# Reading the interface between a nanobody and SigS

Our starting design was a nanobody with all three complementarity-determining regions (CDRs) resting against a largely helical surface of the RNA polymerase sigma factor SigS from Cytophagales. Every structure and binding effect here was predicted by computation, not measured in a laboratory.

Target: MSFEKDFIKTIQEKSGIINSICSAYFPKLDDFKDARQDVILQLWRSFPTFRSESKISTWIYKVALNTIIAKSKKVQKHKLNEPISQAHIDQISSSTDLLADGTQEFTWLVSKLDDCDKGIFMLLVEGYTNKEIALILNLTATNVSTRLNRLKNKLKDRYLNEYK

Starting nanobody: QVQLQESGGGLVEAGGSLRLSCLGSGLGSRQYTMGWFRQAPGKEREFVASIFTVLGIPNYADSVKGRFTISRDNAKNTVYLQMSSLKPEDTAVYYCAGSSPHSPRVWGQGTQVTVSS

A model of the two together, with the target as the first chain:
């Protein structure tokens, strides 16, 4: 019980990160809700083994981005080690369902990027280094650097086209 | 809550220079874009300049291109607007704004820039 309450509190406090990632990849409401549910379940699955040596936000980014990228490849839908109740999932979801103007603008900005480049850019915005991004996304540092060069040009074009 | 604090406004003669600063503080979410808008009395707020903070990509309104330079110091979460060759029509309240994937767009309180002839 306290273990489950600790998880729910943690996810509720960080729900903005989860919502931002899910909305960037799945703008349609039904797909967004499916993605968010999958992310919460994967966070639950890894919560018992989550080590407090990393920041909670880094853990959430790692789990959420890898879950969503795998979902885009249609490879997932695995059992949880210890199921979390649907009532707990609903409680988390109901407290975190707001989309802000900044979130919508951000989603538009990245909407044409492939799934990997979206992940790279989100981590870059949060201040992660190329090495950290590579570790989180299971990419090489060279691959991250190559994608960042290409990403810079794509985002420059969108940003300068007065989408504001 | 993220808060933006402008500084560096004041009175300056035409042709002069002034540097505005915008310090971001609060809840720790980085702004992926920070920028400046201005509003003269009786006019609508208008875009001046912005910067994609993590990539350093600036954007300028046509009226200020070549005269204003936007820059950032991500370590301090601070954005600067270097204004040169100032004209009386640059007189306005200058507002800092920031955008984040996790929160609504945030505005500062504004700083007055007055360019005298």
């Amino acid at each position: 019980m306290s273990f489950e309450k600790d998880f729910i509190k943690t996810i509720q406090e960080k729900s903005g990160i989860i919502n931002s990632i899910c909305s960037a990849y799945f703008p349609k409401l039904d797909d967004f809700k499916d993605a968010r549910q999958d992310v919460i379940l994967q966070l639950w699955r890894s919560f018992p083994t989550f080590r407090s040596e990393s920041k909670i936000s880094t853990w959430i980014y790692k789990v959420a981005l890898n879950t969503i990228i795998a979902k885009s490849k249609k490879v997932q839908k695995h059992k949880l080690n210890e199921p979390i109740s649907q009532a707990h999932i609903d409680q988390i979801s109901s407290s975190t369902d707001l989309l802000a103007d900044g979130t919508q603008e951000f989603t538009w900005l990245v909407s044409k990027l492939d799934d990997c480049d979206k992940g790279i850019f989100m981590l870059l915005v949060e201040g992660y280094t190329n090495k950290e991004i590579a570790l989180i996304l299971n990419l090489t540092a060279t691959n991250v650097s190559t994608r960042l060069n290409r990403l810079k040009n794509k985002l420059k074009d969108r940003y300068l086209n007065e989408y504001k | 809550q993220v808060q933006l604090q402008e500084s560096g406004g004041g009175l300056v003669e035409a042709g002069g220079s002034l540097r505005l600063s915008c310090l971001g503080s609060g809840l720790g979410s980085r702004q992926y874009t920070m920028g400046w808008f201005r509003q003269a009395p009786g006019k609508e707020r208008e875009f001046v300049a912005s910067i994609f903070t993590v990539l350093g990509i600036p954007n300028y309104a046509d009226s200020v291109k070549g005269r204003f330079t936007i820059s950032r110091d991500n370590a301090k979460n601070t954005v600067y607007l270097q204004m040169s060759s100032l004209k009386p029509e640059d007189t306005a309240v200058y507002y800092c704004a920031g955008s984040s994937p996790h929160s609504p767009r945030v505005w500062g309180q504004g700083t007055q820039v007055t360019v005298s002839s």

We number each chain sequentially, without an antibody scheme. In CDR1, Tyr32 lay against the target's Phe106, Leu109 and Val125. CDR2 gathered around target Tyr159, with hydrogen bonds from Ser50 and the backbone of Ile51. In CDR3, Ser99 and Arg105 met target Glu105, while His102 reached target Ile17.

Each variant was built on, and compared with, the best design so far, which we call the parent.

## 1. S99R

We begin in CDR3, where Ser99, hydrogen-bonded to target Glu105, became arginine. The variant was a better predicted binder and became the parent. Arg99 formed a salt bridge with that glutamate, lay against target Tyr163 and hydrogen-bonded to the backbone of target Lys164. Its charge and longer reach probably both helped.

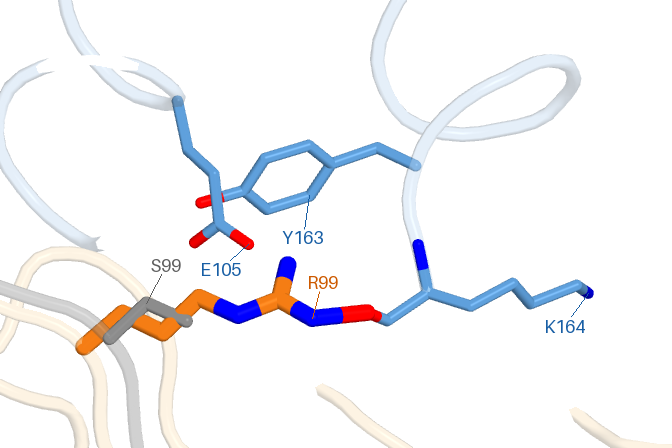
S99R beside target Glu105, Tyr163 and Lys164, with the old side chain gray, the new one orange and target residues blue. Dashes in these pictures mark polar contacts in a single prediction; the text counts only contacts that most of the models share.

## 2. Y32K

Lysine replaced Tyr32, which touched target Phe106, Leu109 and Val125 and hydrogen-bonded to target Tyr163. The predicted effect was strongly negative. No reliable pose emerged, but we can infer that a charged, flexible chain was ill suited to this hydrophobic patch.

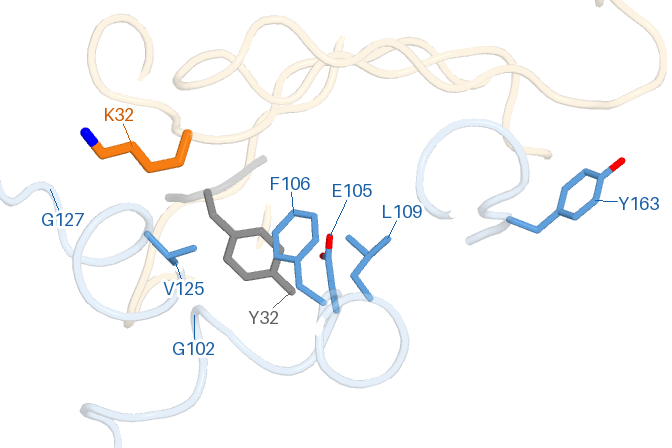
Y32K with target Phe106, Leu109, Val125 and Tyr163.

## 3. G28P, Y32W, T33I and L55Q

Four substitutions came together. Gly28 had grazed target Glu126, Tyr32 had covered the hydrophobic patch, Thr33 had met target Tyr159 and Tyr163, and Leu55 had touched target Lys152. This was a far poorer predicted binder and could not be placed with confidence. Tryptophan may have been too bulky, or proline may have distorted CDR1, but we cannot separate the four.

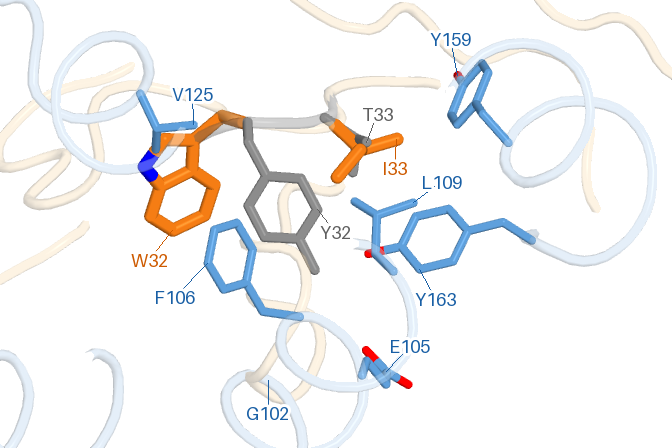
Y32W and T33I, overlaid on the parent's pose, near target Phe106, Val125, Tyr159 and Tyr163.

## 4. F52L

In CDR2, leucine replaced Phe52, which contacted target Leu109, Phe121, Leu155 and Tyr159. The predicted effect was positive, and the substitution was carried forward. Leu52 kept only the packing and backbone hydrogen bond with target Tyr159, while the binder's Tyr32 gained a hydrogen bond to the backbone of target Phe106. Perhaps the smaller side chain let the loops settle, though the contacts offered no clear explanation.

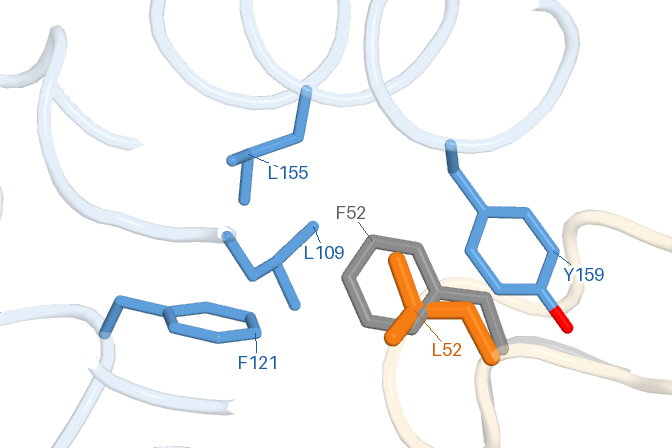
F52L among target Leu109, Phe121, Leu155 and Tyr159.

## 5. Q31L

Gln31, a CDR1 residue with no lasting target contact, became leucine. Predicted binding was essentially unchanged, so the parent stayed. Leucine found no partner either, which probably explains the indifference. The binder's Leu52 lost its backbone hydrogen bond to target Tyr159 without evident cost.

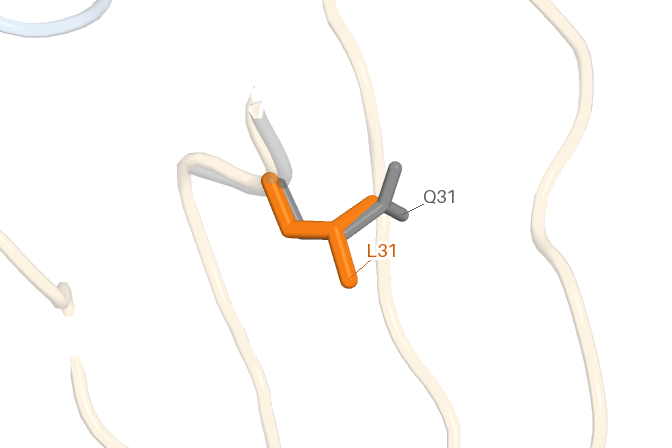
Q31L, with no target residue near enough to draw.

## 6. P58T

Threonine took the place of Pro58, which brushed target Tyr159 and Leu160 from CDR2. The predicted effect was neutral, and the substitution was not kept. Thr58 was equally peripheral, suggesting that the interface did not rely on proline's rigidity.

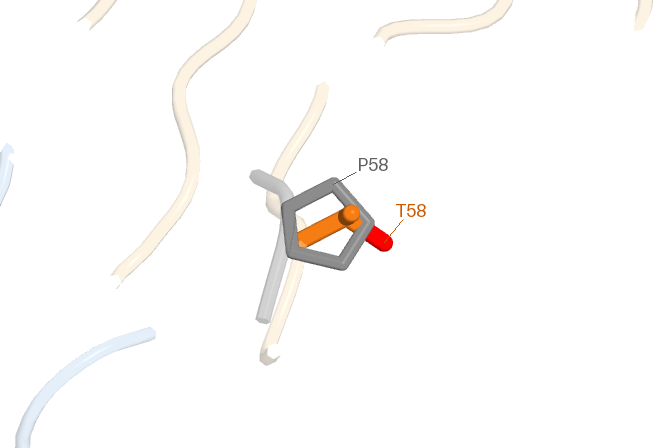
P58T, with no target residue within drawing distance.

## 7. Q31L, T33E, V54A and P104G

Q31L returned with three companions. Thr33 had rested on target Tyr159 and Tyr163, Val54 on target Phe121, Leu124 and Val125, and Pro104 on target Ala100. The combination gave a better predicted binder, and all four substitutions entered the parent.

Glu33 now hydrogen-bonded to both tyrosines, whose hydroxyls make natural partners for a carboxylate. Ala54 retained target Leu124 and Val125, Gly104 skimmed target Gly102, and Leu31 still had no steady partner. The new hydrogen bonds are a tempting explanation, but T33E was not tested alone.

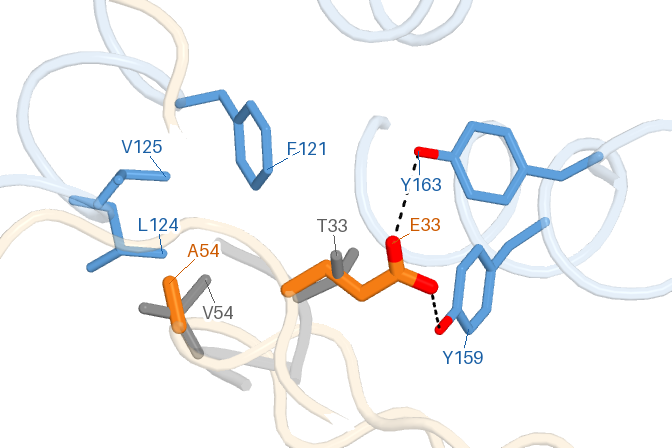
V54A and T33E with target Phe121, Leu124, Val125, Tyr159 and Tyr163.

## 8. L55D

By now, Leu55 in CDR2 nestled among target Phe121, Leu124, Lys152 and Leu155. Changing it to aspartate had a strongly negative predicted effect. Asp55 touched only the lysine, and neighboring Ala54 lost target Val125. Any attraction between the opposite charges apparently could not repay the lost hydrophobic packing.

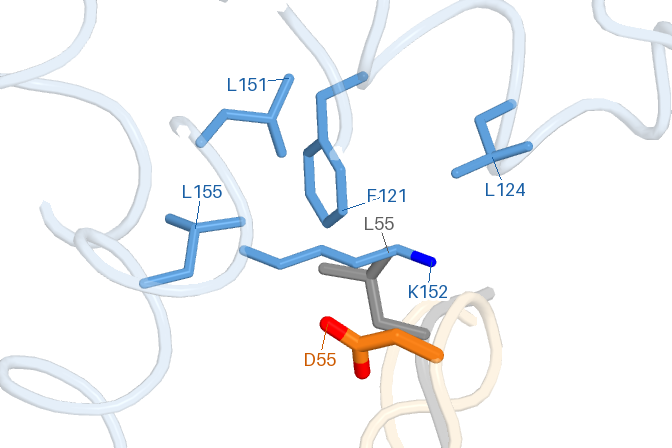
L55D among target Phe121, Leu124, Lys152 and Leu155.

## 9. Y32P, L55G, G104T and R105K

Here Tyr32 and Leu55, each on its hydrophobic patch, changed along with Gly104 and Arg105, which lightly touched target Gly102 and Glu105, respectively. The result was a much poorer predicted binder, with no dependable pose. Stripping both patches of their partners seems a likely cause, although individual contributions remained unresolved.

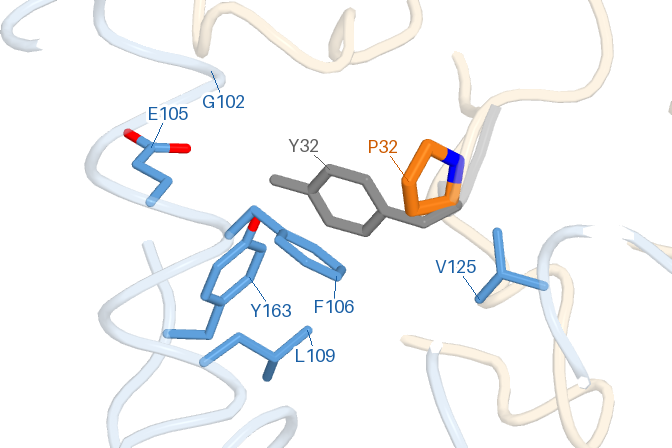
Y32P, overlaid on the parent's pose, near target Phe106, Leu109 and Val125.

## 10. G104N

Gly104 in CDR3, just within reach of target Gly102, became asparagine. Predicted binding hardly moved, and glycine stayed. Asn104 lay against target Ala100 and Asp101 and hydrogen-bonded to the latter's backbone. Added contacts need not help: these may simply have replaced equally good ones with water.

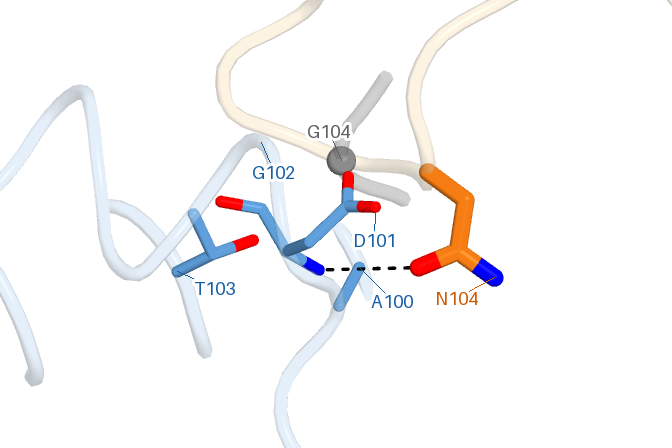
G104N beside target Ala100, Asp101, Gly102 and Thr103.

## 11. S50R, A54M, L55G and R105K

In the parent, Ser50 hydrogen-bonded to target Tyr159, Ala54 met target Leu124 and Val125, Leu55 occupied its patch, and Arg105 grazed target Glu105. The predicted effect of changing all four was large and negative.

Arg50 leaned on target Tyr159 and Tyr163 without the hydrogen bond, and Lys105 had no steady partner. Met54 reached target Phe121, Leu124, Leu151 and Lys152, while Gly55 scarcely met that lysine. Methionine thus entered part of the vacated patch, but apparently could not offset the combined losses.

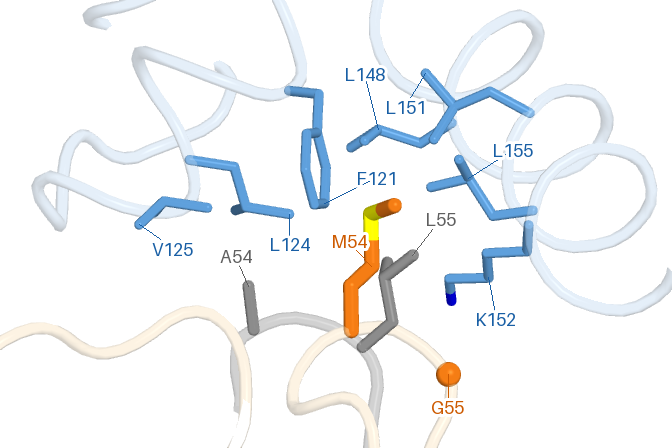
A54M and L55G with target Phe121, Leu124, Leu151, Lys152 and Leu155.

## 12. R30V

Back in CDR1, valine replaced Arg30, which lay against target Glu126. The variant was neither a better nor a poorer predicted binder, and was set aside. Val30 kept the contact, suggesting that arginine's charge had contributed little.

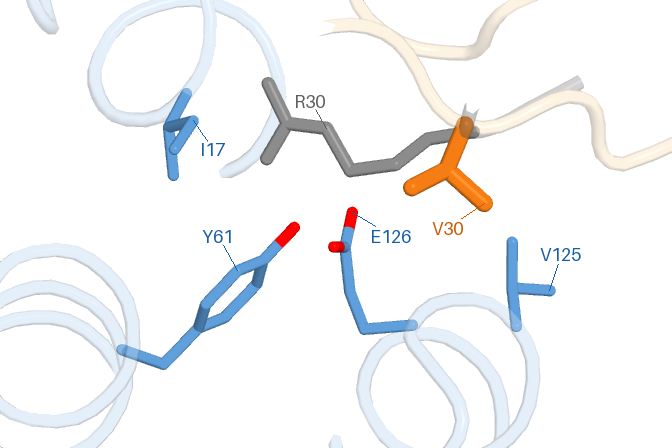
R30V near target Ile17, Tyr61, Val125 and Glu126.

## 13. Y32K

Lysine was tried again in the newer parent, where Tyr32 still covered target Phe106, Leu109 and Val125. Once more we had a far poorer predicted binder that could not be reliably placed. The intervening substitutions had apparently not relieved the need for tyrosine's packing.

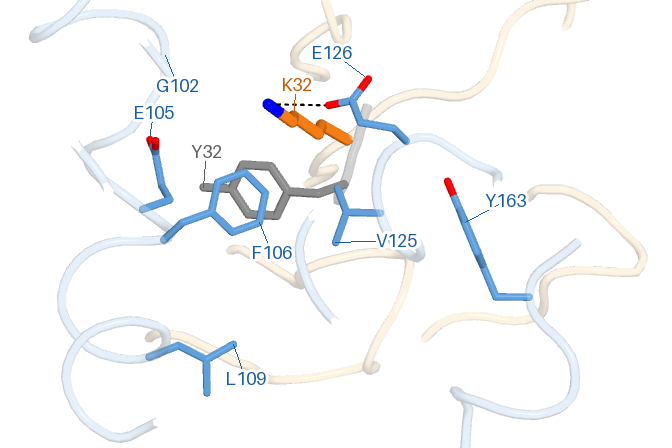
Y32K facing target Phe106, Leu109 and Val125.

## 14. P101T

Pro101 in CDR3, resting on target Phe106, became threonine. The predicted effect was negligible, leaving the parent in place. Thr101 touched the same ring, so another compact side chain seemed able to do the job.

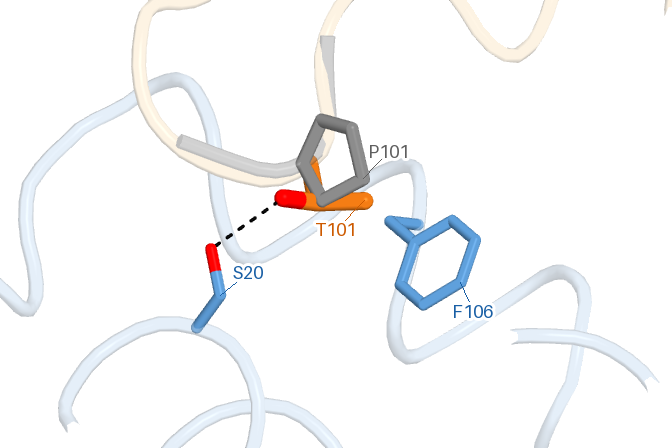
P101T with target Ser20 and Phe106.

## 15. A54R

Arginine replaced little Ala54, which sat against target Leu124 and Val125. Predicted binding stayed about level, and alanine was retained. Arg54 gave up the valine but still touched the leucine and hydrogen-bonded to its backbone, perhaps an even trade at a position with room to spare.

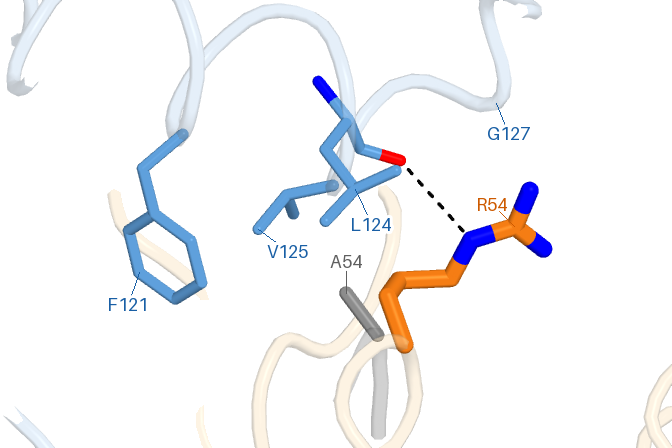
A54R near target Phe121, Leu124, Val125 and Gly127.

## 16. A54L, N59H, S100D and R105K

Before these substitutions, Ala54 touched target Leu124 and Val125, Asn59 touched target Tyr159 and Leu160, and Ser100 and Arg105 brushed target Gly102 and Glu105, respectively. The variant was a poorer predicted binder. Leu54, His59 and Asp100 kept their predecessors' partners, but Lys105 made no lasting contact, and the binder's His102 lost its packing against target Gly16. These modest differences did not identify a culprit.

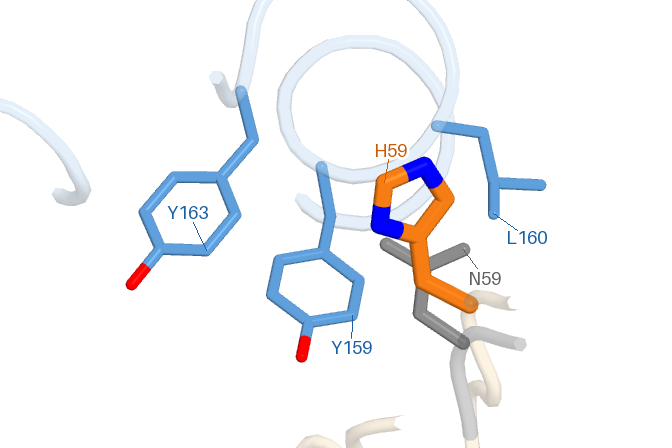
N59H beside target Tyr159, Leu160 and Tyr163.

## What SigS wants from a binder

The best design was variant 7, carrying Q31L, T33E, F52L, V54A, S99R and P104G. It was a far better predicted binder than the start, although its interface was modelled with only moderate confidence.

Final nanobody: QVQLQESGGGLVEAGGSLRLSCLGSGLGSRLYEMGWFRQAPGKEREFVASILTALGIPNYADSVKGRFTISRDNAKNTVYLQMSSLKPEDTAVYYCAGRSPHSGRVWGQGTQVTVSS

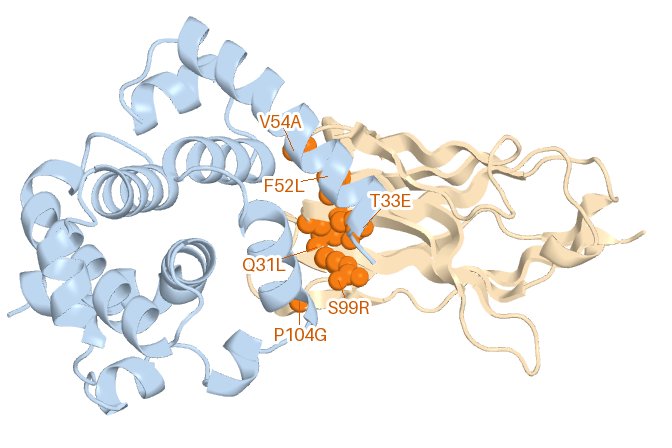
The whole final complex, with the target pale blue, the binder pale orange and side chains that differ from the start as orange spheres.

The predictions favor two hydrophobic anchors: tyrosine at binder position 32, against target Phe106, Leu109 and Val125, and leucine at 55, against target Phe121, Leu124 and Leu155. They also favor arginine at 99, paired with target Glu105, and leucine over phenylalanine at 52. Target Tyr159 and Tyr163 appear to suit hydrogen-bonding partners, with binder Glu33 meeting both and Ser50 the former, though neither position was varied alone.

Binder positions 30, 31, 54, 58, 101 and 104 each tolerated a single substitution without predicted gain. The clearest warning from the predictions is against putting charge on either anchor; shrinking them to glycine or proline also looks risky, though that was tried only in combinations.